# Reading a nanobody interface with an archaeal AsnC/Lrp protein

A glutamine on one of the target's helices offers its amide for hydrogen bonding, at a site that also includes exposed leucines and the open edge of a strand. The target is an archaeal protein containing the ligand binding domain of an AsnC/Lrp transcription regulator, and the binder is a 124-residue nanobody.

Target sequence: MISAYILISMQPGKTDKAIKEMRQIDNVAKISIIAGEYDIVVRAQVKNLEELLDVTDKLQTIDGINKTTTQIIEKEISLQ

Starting nanobody: DVQLVESGGGLVQPGGSLRLSCAASGFTFSSGFMSWFRQAPGKEREFIGAITGDGRSIYYAVSEKGRFTISRDNSKNTLYLQMNSLRPEDTAVYYCAAARKYSAAAFLGNPDYWGQGTLVTVSS

A model of the two together, with the target as the first chain:
Amino acid sequence: MISAYILISMQPGKTDKAIKEMRQIDNVAKISIIAGEYDIVVRAQVKNLEELLDVTDKLQTIDGINKTTTQIIEKEISLQ
Amino acid sequence: DVQLVESGGGLVQPGGSLRLSCAASGFTFSSGFMSWFRQAPGKEREFIGAITGDGRSIYYAVSEKGRFTISRDNSKNTLYLQMNSLRPEDTAVYYCAAARKYSAAAFLGNPDYWGQGTLVTVSS
């Protein structure tokens, strides 16, 4: 099981439409709209790296996405 | 044929910075990956990160904790690794790698092509 955060930069004015399309992608667990250098953070949870690449590839087909930066989670500490 | 040539390694003090380059020749990547790995003495080769041929997707192993940045210069067909806040445990031979096709194998240390490596030594 692999988890990752995918940081996404968006073209202006495209975020709402892109989120509707992101909801249709398998293995996307959460979508967060954020402030700063990036516009959206996606939490992905997949069985293997091939499924992770599939998530990021599908994201890149969505109109308005400029760039994705994926941080693969090495260890996650749960607080309950 | 395809060649990957790393450069920029050397001796650097702890806390310093170093920029590694990997010049690719023999074809232009348009749908594959280029990536960085490293191998410290007595350890297995470790994935650092990767970037797609179009530069739109970048992947990092979290163990570097944001100290490393991967980028490309398409006009020079060159991959870069910017390393900041270097520590003695970063001492390793750093390898550039490339895969013609999008695959999980490239992340697991089975890319199509390897460079010869460039040594980075972090020591006072």
């Amino acid at each position: 099981m692999i988890s990752a955060y995918i940081l996404i930069s968006m073209q202006p004015g495209k975020t709402d439409k892109a989120i509707k399309e992101m909801r249709q992608i398998d293995n996307v667990a959460k979508i967060s709209i954020i402030a700063g250098e990036y516009d959206i953070v996606v939490r992905a949870q997949v069985k293997n790296l091939e499924e992770l690449l599939d998530v990021t590839d599908k994201l890149q087909t969505i109109d308005g996405i400029n760039k994705t930066t994926t941080q693969i989670i090495e260890k996650e500490i749960s607080l309950q | 044929d395809v060649q990957l040539v790393e450069s920029g390694g050397g001796l650097v003090q702890p806390g310093g910075s170093l920029r590694l380059s990997c010049a690719a020749s023999g074809f232009t990547f348009s749908s594959g990956f280029m990536s960085w790995f490293r191998q410290a003495p007595g350890k297995e080769r470790e994935f650092i990160g990767a970037i797609t041929g179009d530069g739109r997707s970048i992947y990092y192993a979290v163990s570097e904790k944001g100290r490393f940045t991967i980028s490309r210069d398409n006009s020079k067909n060159t991959l870069y690794l910017q390393m900041n806040s270097l520590r003695p445990e970063d001492t390793a031979v750093y390898y550039c790698a490339a895969a013609r096709k999008y695959s999980a194998a490239a992340f697991l240390g089975n890319p199509d092509y390897w460079g010869q490596g460039t040594l980075v030594t972090v020591s006072s």

Every structure and binding outcome here comes from computation, and none is measured. Numbering is sequential along each chain and follows no antibody scheme. All edits are to the nanobody, and each variant is made from and compared with the current lead, the best design so far.

## Tyr59Asn

Is predicted binding better after Tyr59Asn, or not? It is worse. In CDR2, the nanobody's Tyr59 rests against target Leu53, Thr56 and Thr70 and hydrogen bonds to Thr56. With asparagine, no reliable binding arrangement emerges. Its short amide probably cannot replace the ring's broad surface.

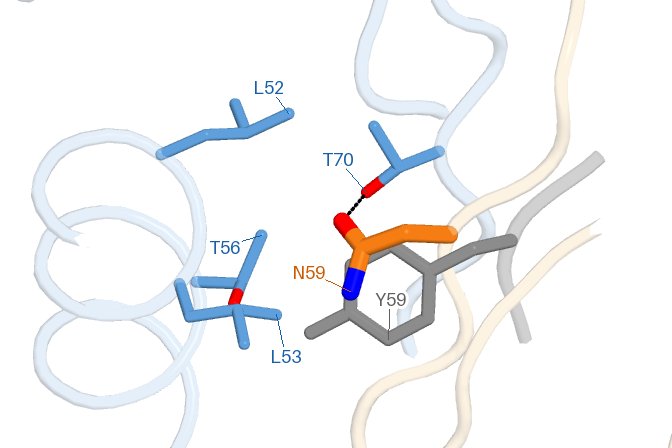
Tyr59Asn, with the old side chain gray, the new one orange, and target Leu52, Leu53, Thr56 and Thr70 blue. In every panel, a dashed line is a polar contact in that particular model; the description keeps to bonds found in a majority of the models.

## Leu108Thr

If Leu108Thr is introduced, does predicted binding go down? No, it goes up, and this variant becomes the current lead. Leucine at this CDR3 position lies against target Leu49, whereas the smaller, more polar threonine only grazes it. That reduced contact does not explain the gain.

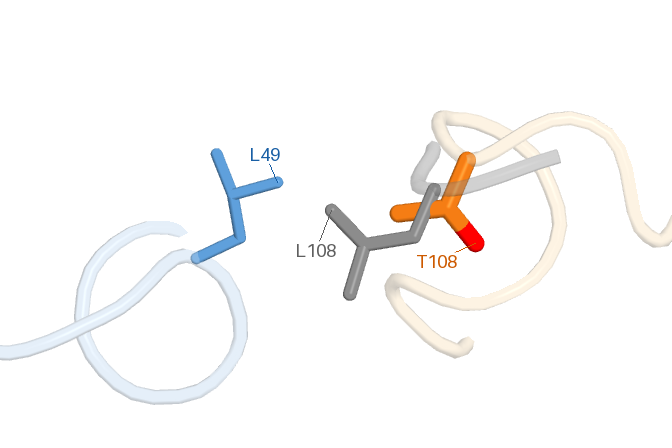
Leu108Thr beside target Leu49.

## Phe107Leu

Is it true that Phe107Leu leaves binding unaffected? No, binding is expected to drop. The CDR3 phenylalanine spans target Leu49 and Leu53, but leucine reaches only Leu53, and the nanobody's Phe33 loses its own contact with that residue. The wider ring seems to cover this hydrophobic patch better.

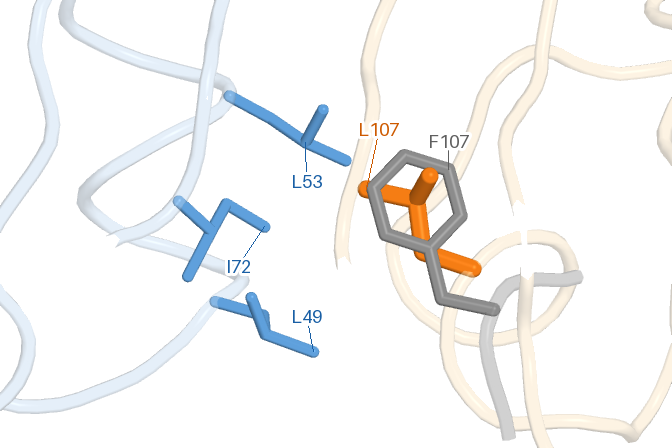
Phe107Leu with target Leu49, Leu53 and Ile72.

## Ala104Gly

Is the Ala104Gly variant predicted to bind more strongly? No, it appears to bind more weakly. The backbone at this CDR3 position still hydrogen bonds to target Glu50, but the packing against target Leu49 and Glu50 goes with alanine's methyl group. Glycine may also loosen the loop.

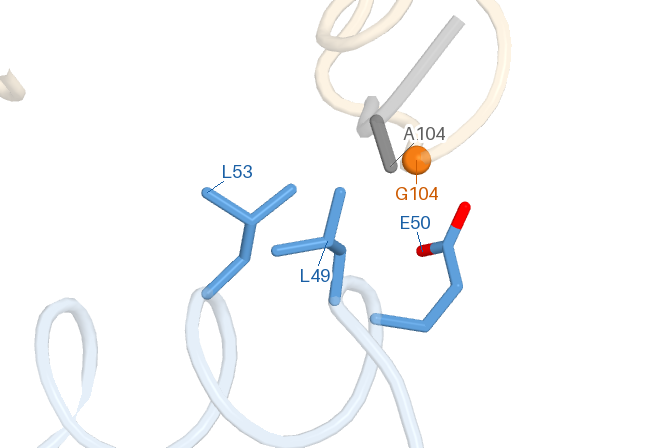
Ala104Gly with target Leu49, Glu50 and Leu53.

## Tyr59Gly and Ala104Trp

Does pairing Tyr59Gly with Ala104Trp help, hurt or make no difference? It hurts predicted binding badly, leaving the nanobody's placement uncertain. Glycine removes the ring that meets target Leu53, Thr56 and Thr70, while tryptophan may crowd the space by target Leu49 and Glu50. Either edit, or both, could be responsible.

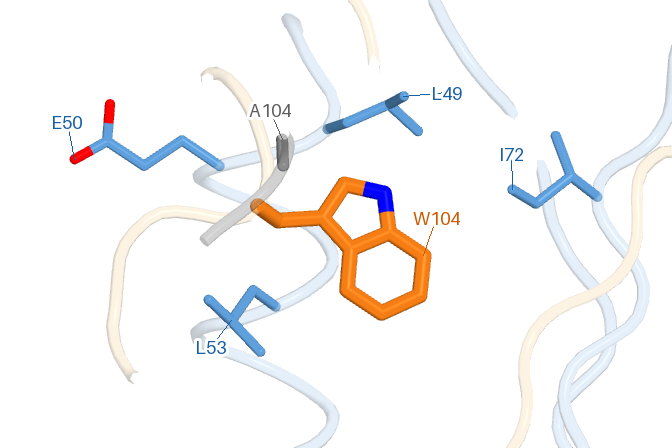
Ala104Trp with target Leu49, Glu50, Leu53 and Ile72.

## Tyr59Asp

What is the net effect of Tyr59Asp? A large loss in predicted binding, with no dependable model of the complex. Aspartate gives up the tyrosine ring and would put a negative charge near target Leu53. Shielding that charge from water is probably costly.

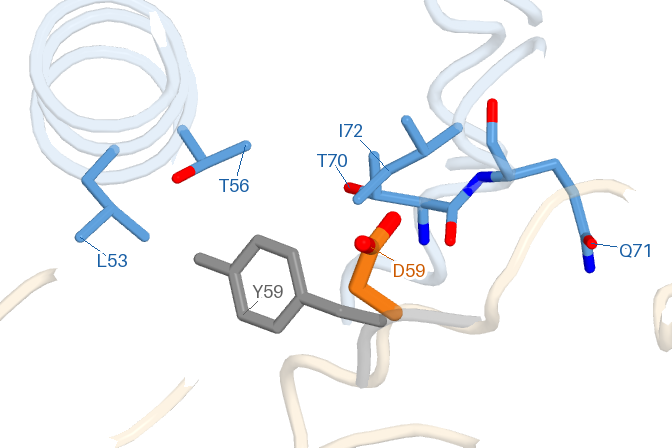
Tyr59Asp laid onto the earlier design's pose, with target Leu53, Thr56 and Thr70.

## Arg56Ile

Is modelled binding better after Arg56Ile? No, it is far worse. The CDR2 arginine lies along target Gln60, hydrogen bonds to it, and reaches the backbone of target Ile65 and Asn66. Isoleucine's side chain cannot donate hydrogen bonds, which may be why this variant finds no convincing fit.

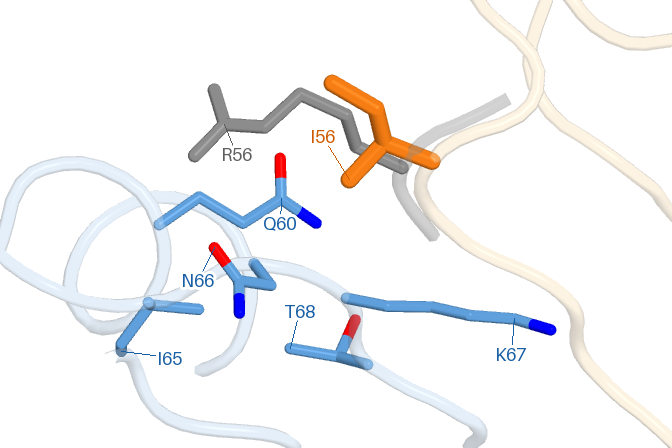
Arg56Ile with target Gln60, Ile65, Asn66, Lys67 and Thr68.

## Arg56Gln and Tyr102Trp

If Arg56Gln and Tyr102Trp go in together, does predicted binding fall? Yes, steeply, and the bound arrangement becomes unclear. Glutamine may be too short to reach the backbone of target Ile65 and Asn66. In CDR3, tryptophan lacks the hydroxyl that links tyrosine to target Thr56 and the Leu53 backbone. The two effects cannot be separated.

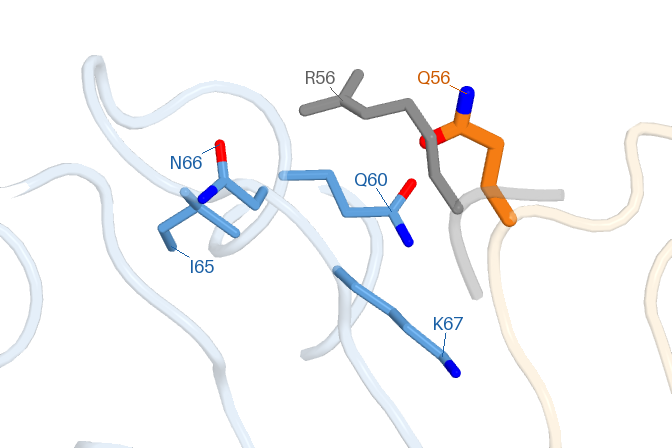
Arg56Gln with target Gln60, Ile65, Asn66 and Lys67.

## Tyr102His

Would Tyr102His leave binding unaffected? No, predicted binding rises, and the edit joins Leu108Thr in the current lead. Tyrosine engages target Leu53 and Thr56, whereas histidine sits against target Asp57 and hydrogen bonds to it. A compact ring with a hydrogen bond donor plausibly suits that carboxylate.

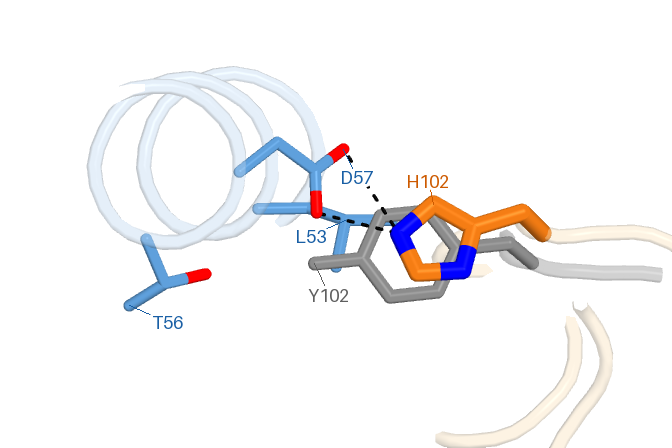
Tyr102His with target Leu53, Thr56 and Asp57.

## Phe33Trp

Is the Phe33Trp variant predicted to bind more strongly? No, it appears weaker. Either ring at this CDR1 position leans on target Leu53, so the contacts leave the loss unexplained. Tryptophan's extra bulk gains no new partner.

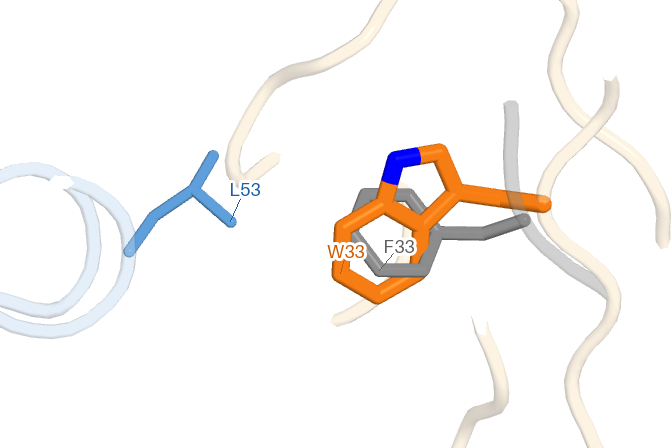
Phe33Trp beside target Leu53.

## Ser57Asn and His102Pro

How does Ser57Asn with His102Pro rate: helpful, harmful or neutral? Very harmful to predicted binding. In CDR2, asparagine keeps serine's hydrogen bonds to target Gln60 and Thr68. Proline meets target Leu53 but gives up the bond to target Asp57. The nanobody's Phe33 and Ile58 also lose their packing against target Leu53 and Thr69, respectively. Proline may distort CDR3, though neither edit is tested alone.

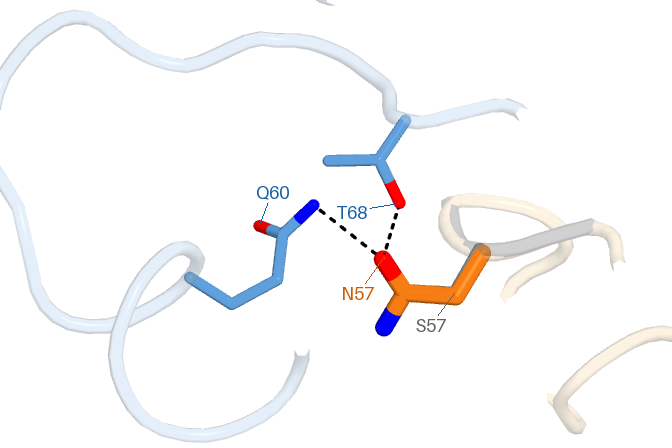
Ser57Asn with target Gln60 and Thr68.

## Ile58Thr and His102Asn

What is the net effect of Ile58Thr with His102Asn? A loss in computed binding. In CDR2, threonine preserves the backbone pairing with target Thr68 and Thr70 and trades packing against target Thr69 for a hydrogen bond. Asparagine loses histidine's hold on target Asp57 and merely brushes target Leu53, a plausible but unproven source of the loss.

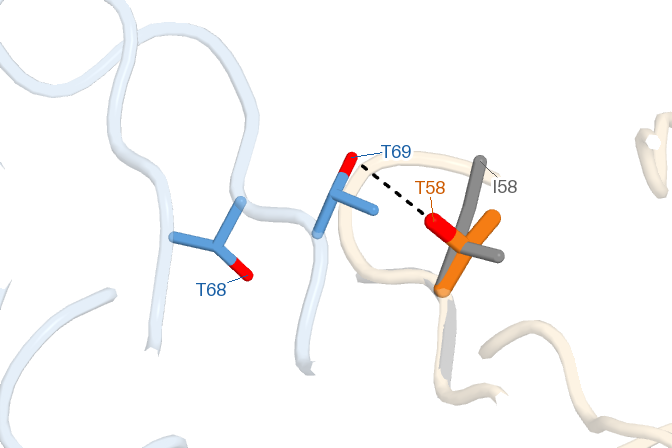
Ile58Thr with target Thr68 and Thr69.

## Ser57Asn and Phe107Leu

Is predicted binding better after Ser57Asn and Phe107Leu, or not? It is worse. Asparagine keeps the hydrogen bond to target Thr68 but here only rests against target Gln60. Leucine contacts target Leu53 in place of Leu49. Phe107Leu is unfavorable alone in an earlier lead, so it probably contributes, while asparagine's share is unknown.

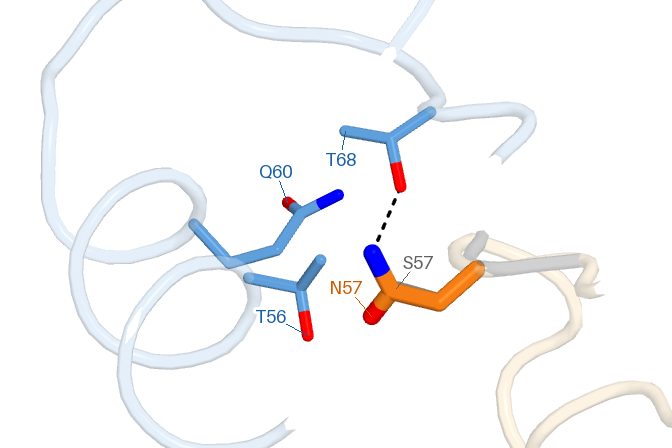
Ser57Asn with target Thr56, Gln60 and Thr68.

## Arg56Ser and His102Leu

If Arg56Ser and His102Leu are introduced, does expected binding go down? Yes, sharply, and the nanobody cannot be placed reliably. Serine lacks arginine's reach toward target Ile65 and Asn66, and leucine's side chain cannot hydrogen bond to target Asp57. Both may matter.

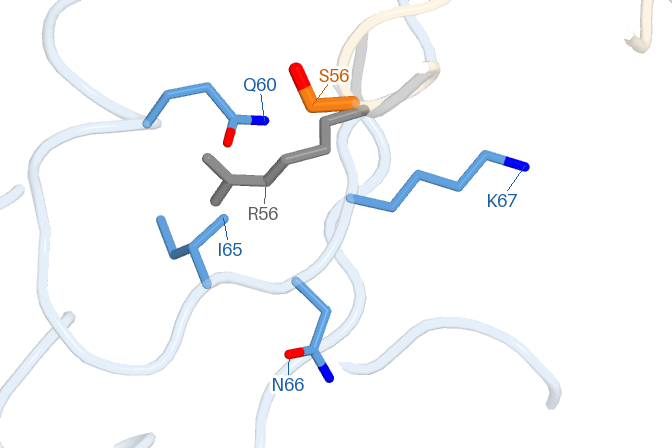
Arg56Ser with target Gln60, Ile65, Asn66 and Lys67.

## Ile58Thr and Asn110Ala

Is it true that Ile58Thr with Asn110Ala makes no difference? No, predicted binding rises, and both edits enter the current lead. Threonine again hydrogen bonds to target Thr69, and the nanobody's framework Val62 gains a backbone bond to target Ile72, extending the strand pairing. Position 110 in CDR3 has no lasting target contact before or after, but it could act indirectly, so the credit belongs to the pair.

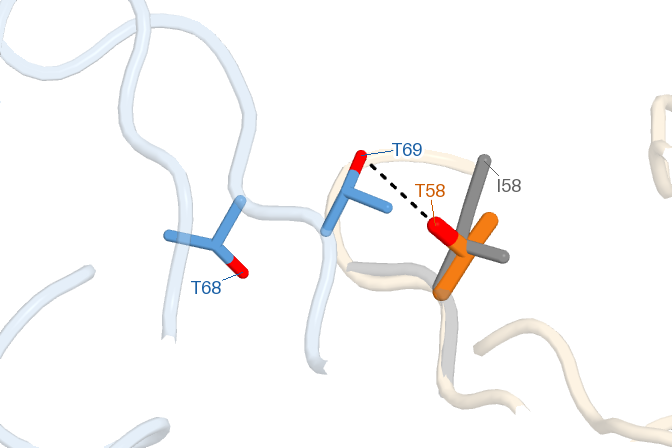
Ile58Thr beside target Thr68 and Thr69.

## Phe33His

Is the Phe33His variant predicted to bind more tightly? No, it appears to bind more weakly. Histidine fails to keep phenylalanine's contact with target Leu53. The nanobody's His102 now touches that leucine, but its Val62 loses the backbone bond to target Ile72. A polar ring seems a poorer partner here.

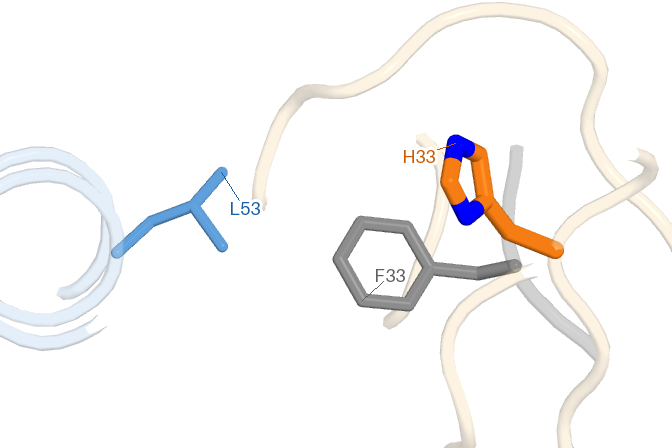
Phe33His beside target Leu53.

## Thr58Ile and Ser103Arg

Does Thr58Ile with Ser103Arg help, hurt or do neither? It hurts modelled binding. Isoleucine forfeits the hydrogen bond to target Thr69. In CDR3, where serine scarcely reaches the target, arginine lies against target Leu53 and forms a salt bridge with Asp57. However, the nanobody's His102 loses that aspartate, and its Ala104 loses target Leu49. The new contacts apparently do not repay the combined losses.

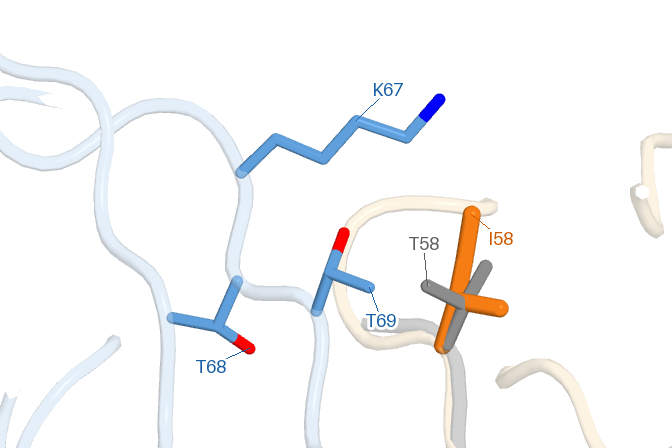
Thr58Ile with target Lys67, Thr68 and Thr69.

## Tyr59Arg

What is the net effect of Tyr59Arg? A large predicted loss, with no trustworthy bound structure. Arginine is long, but it is also flexible and charged, and probably cannot reproduce tyrosine's fit against target Leu53, Thr56 and Thr70.

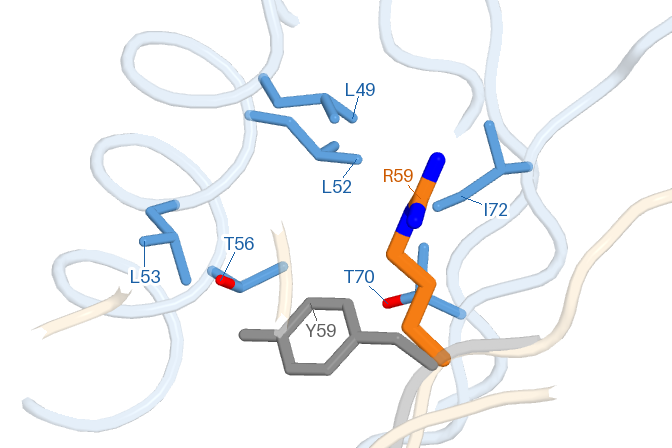
Tyr59Arg laid onto the earlier design's pose, with target Leu49, Leu53, Thr56 and Thr70.

## Gly55Trp and Arg56Ser

Is computed binding better after Gly55Trp and Arg56Ser? No, it is far worse. Tryptophan, like the CDR2 glycine it replaces, only skims target Lys67. Serine's backbone keeps the bonds to target Gln60 and Thr68, but arginine's side-chain contacts with target Gln60, Ile65 and Asn66 disappear. That loss fits the other variants at position 56, although tryptophan may add its own cost.

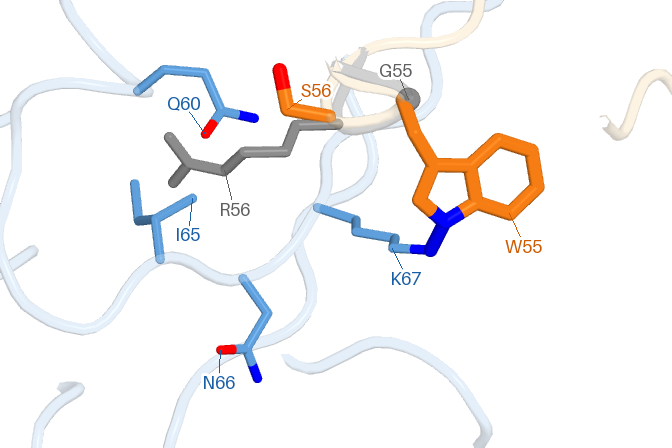
Arg56Ser and Gly55Trp with target Gln60, Ile65, Asn66 and Lys67.

## The resulting design

The best design overall carries Ile58Thr, Tyr102His, Leu108Thr and Asn110Ala. Its predicted binding is far better than that of the start, and its interface is modelled with moderate confidence.

Final nanobody: DVQLVESGGGLVQPGGSLRLSCAASGFTFSSGFMSWFRQAPGKEREFIGAITGDGRSTYYAVSEKGRFTISRDNSKNTLYLQMNSLRPEDTAVYYCAAARKHSAAAFTGAPDYWGQGTLVTVSS

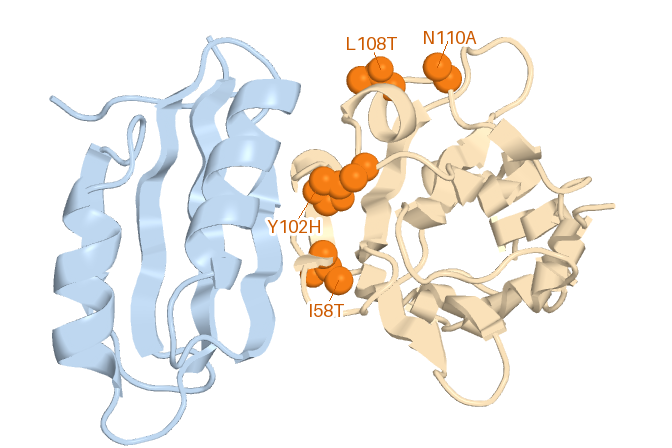
The whole final complex, with the target pale blue, the nanobody pale orange and side chains that differ from the start as orange spheres.

## What this target wants from a binder

The predictions favor a nanobody that pairs its backbone with the target strand from Thr68 to Ile72, through binder positions 56, 58, 60 and 62. Two binder side chains appear to anchor this pairing: Arg56, a long hydrogen bond donor reaching target Gln60, Ile65 and Asn66, and Tyr59, an aromatic ring with a hydroxyl for target Thr56. Every replacement tried at either position fares worse. Between them, the binder's small, polar Ser57 and Thr58 add hydrogen bonds, though neither contribution is isolated.

Over target Leu49 and Leu53, the predictions favor phenylalanine at binder positions 33 and 107 and alanine at 104. They also prefer histidine at binder position 102, facing target Asp57, and threonine over leucine at 108. They argue against charged or small residues at binder position 59, shortening 56, trimming 104 or 107, a bulkier or more polar ring at 33, and combinations that separate the histidine from target Asp57.